# Shaping a minibinder against a bacterial helicase

The target is a DEAD/DEAH box helicase family protein from Mannheimia haemolytica.

Target sequence: MKLKNYQNEALNRVSHYFSACLQSDAKTAFSQIQPEYSYKIPSEHSNLRDVPYVCVRIPTGGGKTLLASHSIARIAKQYLDCDFPVTLWPVPSRTIKTQTTEALKNPQHPYRAVLDKTFNREVMVIESEDFDLLRPQDFGNKAIVIVSTIQNFRVENQDGRKIYAFNEKLTAHFERLLPHIQANLEKISTTDLQENGLTSKQTGKIKCSFANLLRAYL

Starting binder: RLSREERSRRIPVIYTATVTSTAGDEADVIIAFAATADQVLDFDEVATEIDRLADPDNGDGPIFDFTN

All structures here were computed, and every binding outcome is a prediction, not a measurement.

## The second strand and its surroundings

The first variant made the edit A27V in the binder's second strand, where the alanine's backbone hydrogen-bonded to target T60. Predicted binding improved. The valine lay against target R57 instead, and its larger, branched side chain probably helped by covering part of that arginine while suiting a strand's shape. This variant became the working design.

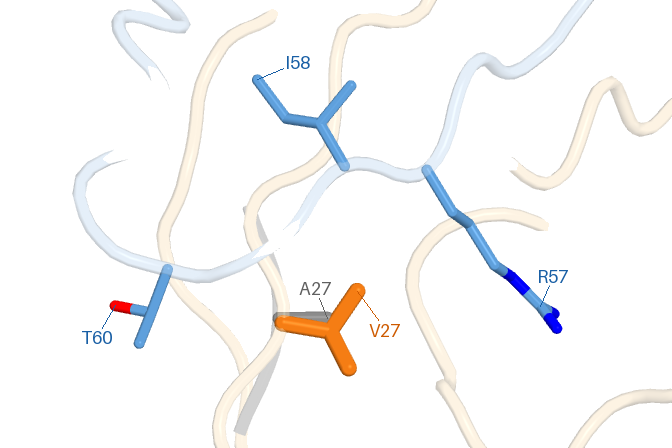
A27V beside target R57, I58 and T60, with the old side chain in gray, the new one in orange and target residues in blue. These views use one predicted model apiece and draw its polar contacts as dashes; the description keeps to bonds found in a majority of the models.

Next came A34Y+I63R. Binder A34 touched target F18 and Y79 and shared a backbone hydrogen bond with P52, while binder I63 rested on target Y37 and R57. The modelled interaction got weaker, and the pair was dropped. The tyrosine gave up the alanine's contacts for target L80, and the new arginine put a positive charge beside target R57. Either an oversized ring or charge repulsion could have been responsible.

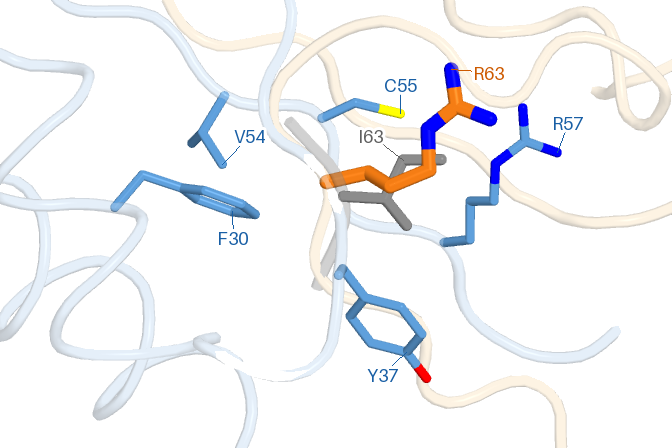
I63R among target Y37, C55 and R57.

R9N+E45M changed two binder helices. R9 touched target L218, and E45 lay against target L48, with hydrogen bonds to S46 and the backbone of N47. Predicted binding was unchanged, so neither edit was kept. The asparagine still reached L218, and the methionine settled against target H45, N47 and L48, perhaps offsetting the lost hydrogen bonds.

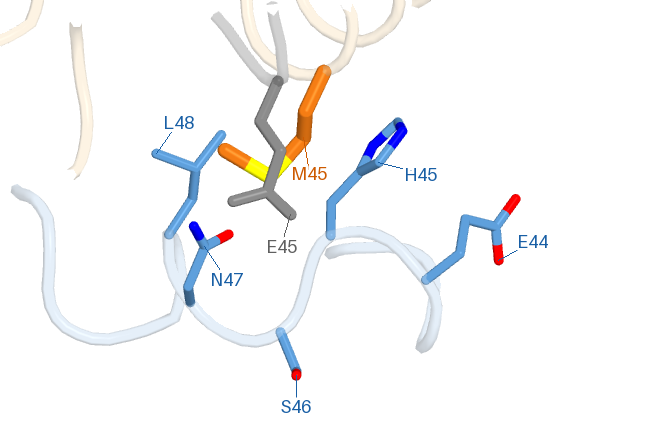
E45M alongside the target loop from E44 to L48.

E26F replaced a second-strand glutamate that leaned on target T60. The edit was predicted to destabilize the complex and was discarded. The phenylalanine still touched T60 and even added backbone hydrogen bonds to it, so the contacts do not explain the result.

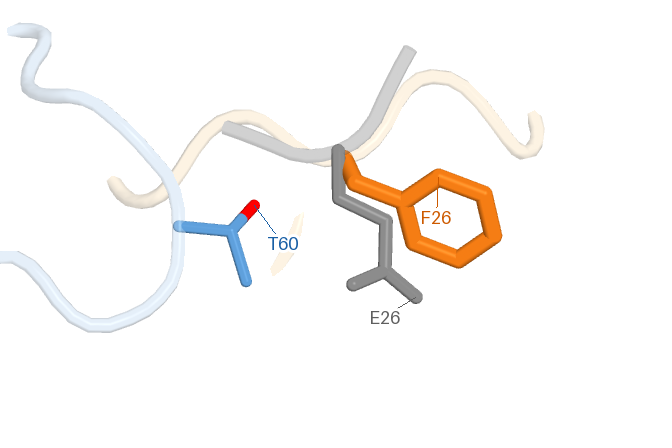
E26F next to target T60.

## The strands flanking target V54 to I58

F64A+F66W altered two rings near the binder's C-terminus. F64 nestled among target residues including R13, Y17, F30 and I33, while F66 met target E9, A10, R13 and V56. The modelled interaction held about steady, and both phenylalanines were retained. In the variant, the alanine touched target A10 and the tryptophan reached Y6 and E9. Both kept backbone hydrogen bonds to target R57, which may explain the tolerance, though one edit could also have compensated for the other.

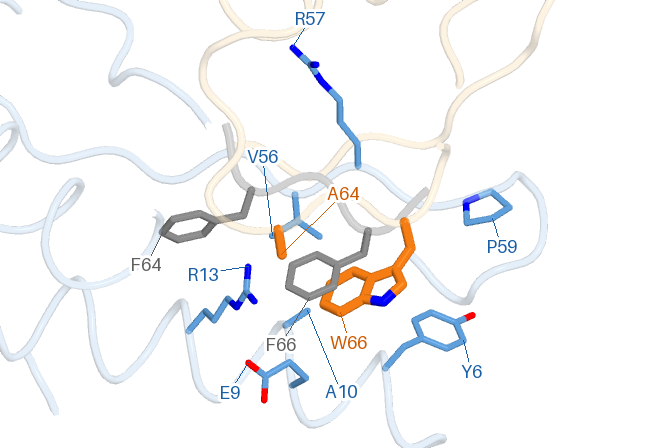
F64A+F66W with target Y6, E9, A10, R13 and R57.

D28Q removed a charge from the second strand. The aspartate formed a salt bridge with target K64, hydrogen-bonded to the G61 backbone and paired its own backbone with I58. Predicted binding stayed about the same, and the edit was not adopted. The glutamine paired with target V56, touched A68 and hydrogen-bonded to S71, while binder I30 lost its pairing with V56. The strand apparently slid into a comparable arrangement.

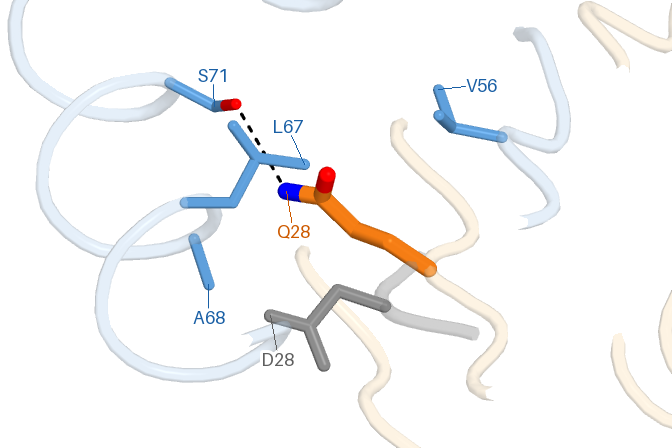
D28Q near target V56, A68 and S71, with the old binder laid onto the new pose.

In R9E+A32K, the original arginine touched target L218 and the alanine made a backbone hydrogen bond with target V54. The pair had no clear effect on predicted binding and was left behind. The glutamate found no steady partner. The lysine kept the backbone bond, reached target F18 and I75, and hydrogen-bonded to S71 and the A68 backbone. The cost of tucking away a charge, or losses elsewhere, may have cancelled those gains.

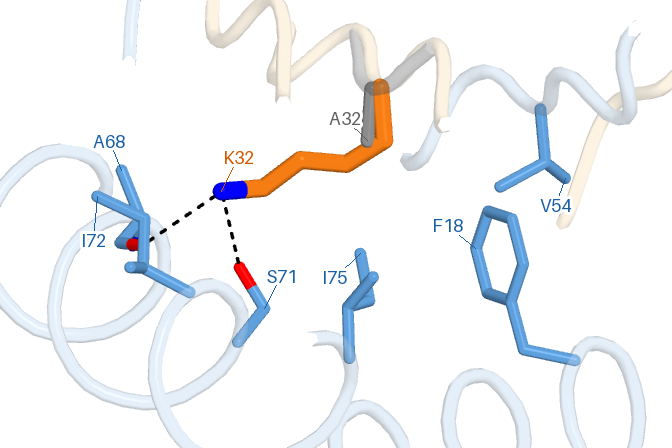
A32K among target F18, V54, A68, S71 and I75.

## Around target L48 to Y53

E49A+P56K combined an edit in the third helix with one in the following loop. Binder E49 touched target L48 and Y53 and hydrogen-bonded to the latter, whereas P56 only grazed target R57. Predicted binding was reduced, and the working design stood. The alanine lost both partners and just brushed target P42, while the lysine remained at the fringe of R57. Lost side-chain bulk, a looser loop or the added positive charge could each have contributed.

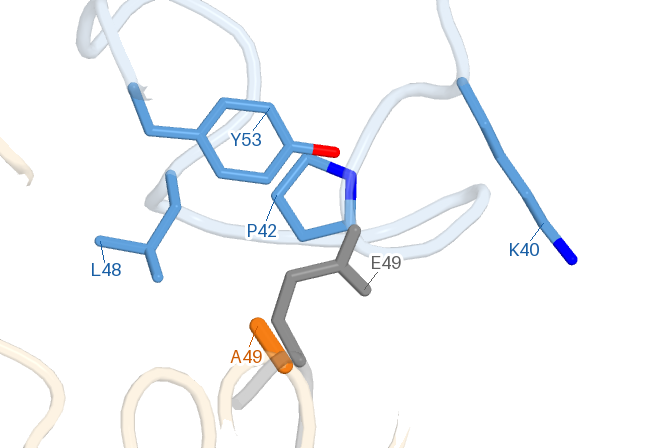
E49A with target K40, P42, L48 and Y53.

A34L+A35L enlarged two neighbors in the second strand. A34 sat against target F18 and Y79, and A35 had only glancing contact with target V51 and L80. The modelled interaction got stronger. Binder L34 kept the alanine's contacts, including the backbone bond to target P52, and also pressed against P52 and I75. Binder L35 rested on target V51. Fuller coverage of this hydrophobic surface is the likely reason, though neither leucine can be credited alone. Both joined A27V in the working design.

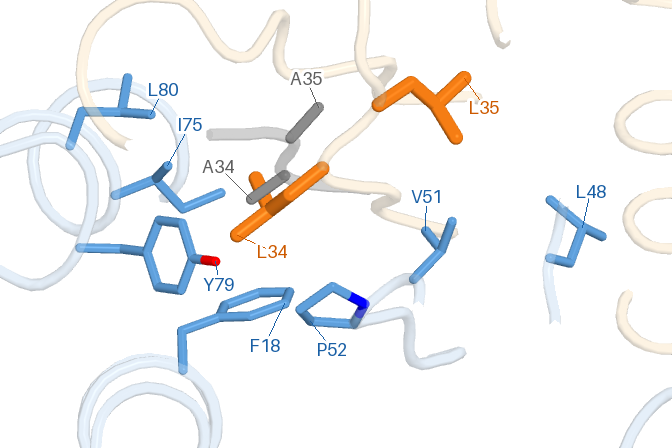
A34L+A35L with target F18, V51, P52, I75 and Y79.

R1E+E49Q changed the binder's first residue, which skimmed target L22 and Q23, and the glutamate that contacted target L48 and Y53. Predicted binding was essentially unchanged, and the pair was set aside. Binder E1 had no lasting contact, and Q49 moved to target P42. This suggests that the hydrogen bond to Y53 was dispensable.

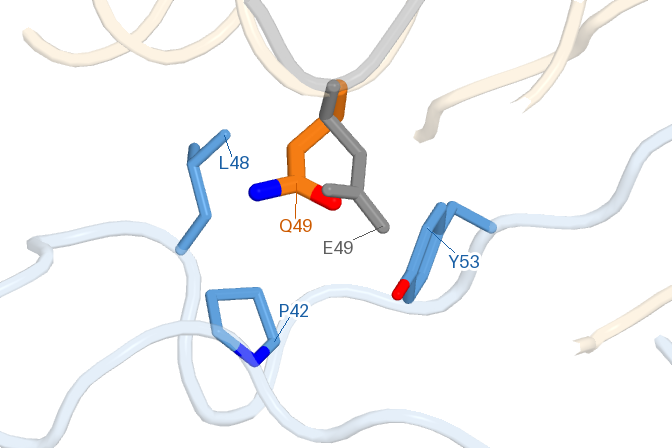
E49Q near target P42, L48 and Y53.

L35I exchanged the leucine resting on target V51 for its isomer. The modelled interaction was about as strong as before, so leucine stayed. The isoleucine only brushed V51, hinting that close contact at this spot was not essential.

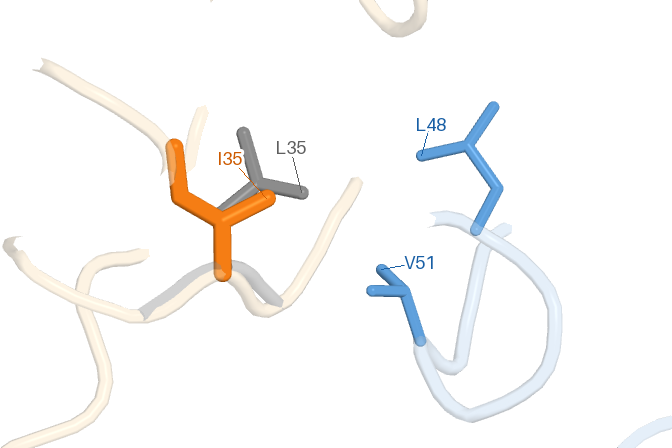
L35I beside target L48 and V51.

## The third strand and second helix

D65I replaced a third-strand aspartate that hydrogen-bonded to target Y37 and formed a salt bridge with R57. It was predicted neither to stabilize nor to destabilize the complex, and was not carried forward. The isoleucine lost both polar links but still lay along R57, so nonpolar contact may have served about as well.

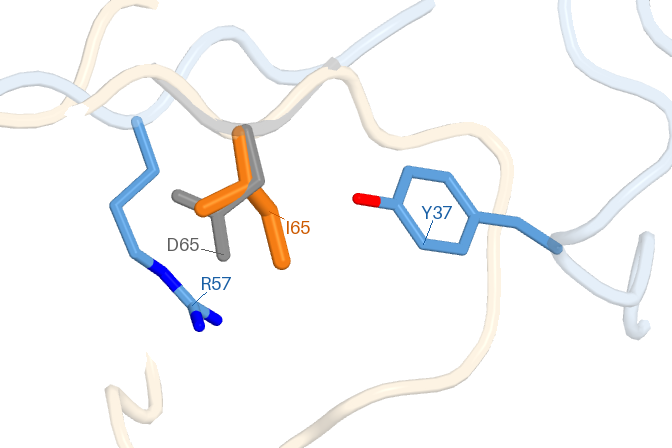
D65I with target Y37 and R57.

V40A+G59T involved two marginal contacts: binder V40, in the second helix, with target L88 and L214, and binder G59, in a loop, with target Y37 and S38. Predicted binding remained level, and the working design stayed as it was. The alanine still grazed L88, and the threonine hardly reached Y37 and S38. Neither position seemed to bear much load.

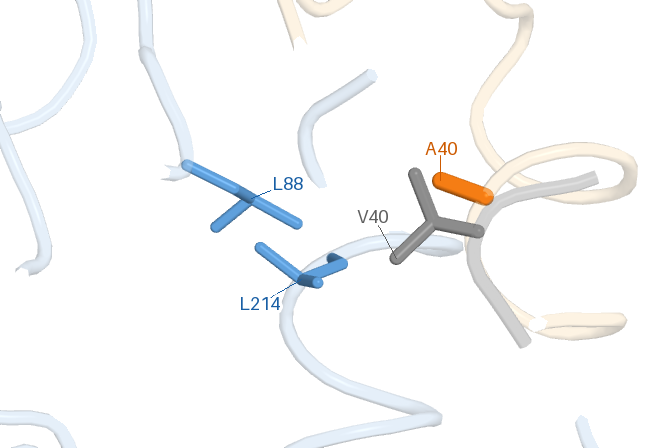
V40A near target L88 and L214.

## The target's glycine-rich loop and the Y53 surface

D28E lengthened the binder aspartate that engaged target I58 through G61 and the charge of K64. The modelled interaction showed no clear change, and aspartate was retained. The glutamate kept the salt bridge and hydrogen-bonded to the target backbone from G61 through K64. Such loops commonly cradle negative groups, but binder E26 and V27 lost their contacts with target T60 and R57, possibly offsetting any benefit.

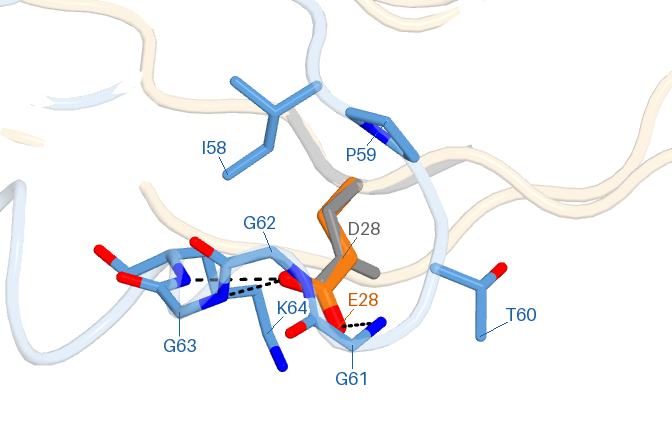
D28E against the target stretch from I58 to K64.

E49Y put a ring in place of the glutamate lying against target L48 and Y53. Predicted binding was unchanged, and the edit was not kept. The tyrosine touched target P42 and L48 without bonding to Y53. Together with the glutamine and alanine variants, this suggests that reaching the surface mattered more than charge, although alanine was only tried alongside P56K.

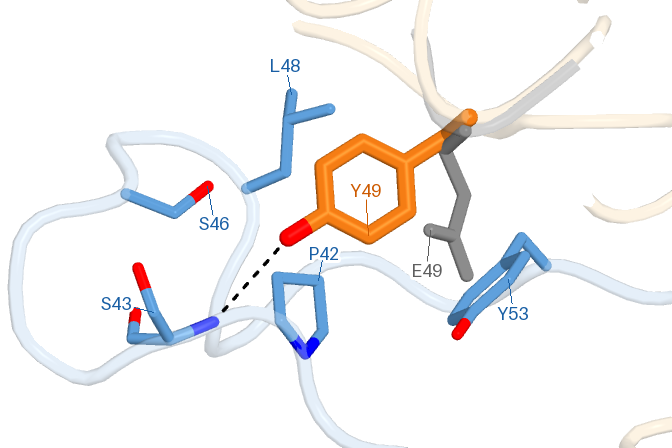
E49Y among target P42, S46, L48 and Y53.

D28G+L41Q removed the side chain that bridged to target K64 and replaced a second-helix leucine touching target A211, L214 and R215. The modelled interaction stayed about the same, and neither edit was adopted. The glycine kept only its backbone pairing with target I58. The glutamine still touched A211 and R215 and added a hydrogen bond to target E186. As with D28Q, the salt bridge appeared optional, though the second edit could have masked a loss.

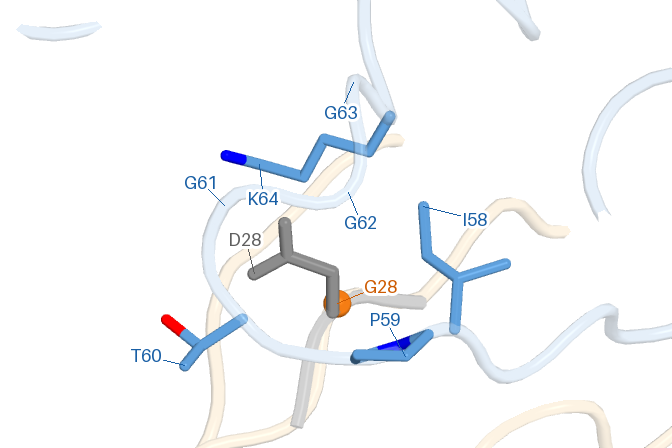
D28G beside target I58, T60, G61 and K64.

## The whole interface

The best design overall carried A27V+A34L+A35L, and its predicted binding was far better than that of the starting binder.

Final binder: RLSREERSRRIPVIYTATVTSTAGDEVDVIIAFLLTADQVLDFDEVATEIDRLADPDNGDGPIFDFTN

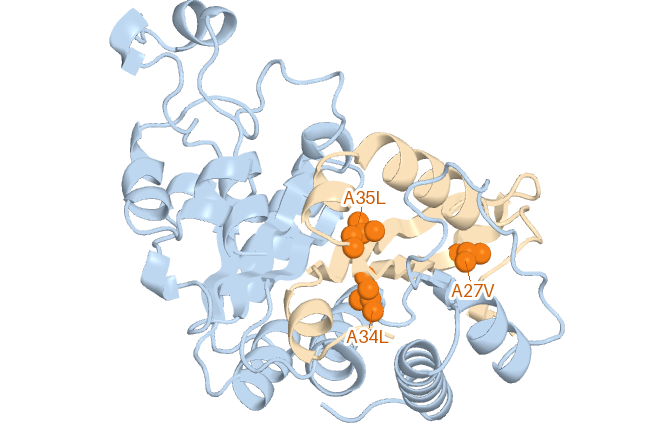
The whole final complex, with the target in pale blue, the binder in pale orange and the side chains changed by A27V+A34L+A35L as orange spheres.

## What this target wants from a binder

The predictions favor a binder that pairs its backbone with the target's strands. Binder positions 28, 30, 32 and 34 bonded along target P52 to I58, positions 62, 64 and 66 held target C55 and R57, and the unedited positions 12, 14 and 16 held target L88 and P90.

On that framework, the predicted gains came from medium-sized hydrophobic side chains in the second strand: valine at 27 against target R57, and leucines at 34 and 35 against target F18, V51, P52, I75 and Y79. Isoleucine served about as well at 35.

Polar contacts were more negotiable. Binder position 28 accepted aspartate, glutamate, glutamine or glycine, 49 accepted glutamate, glutamine or tyrosine, and 65 did not need its salt bridge. Extra hydrogen bonds at 28 and 32 brought no predicted gain.

The predictions argue against phenylalanine at binder position 26. They also disfavor tyrosine at 34 combined with arginine at 63, next to target R57, and alanine at 49 combined with lysine at 56, although the responsible edit in each pair remains unknown.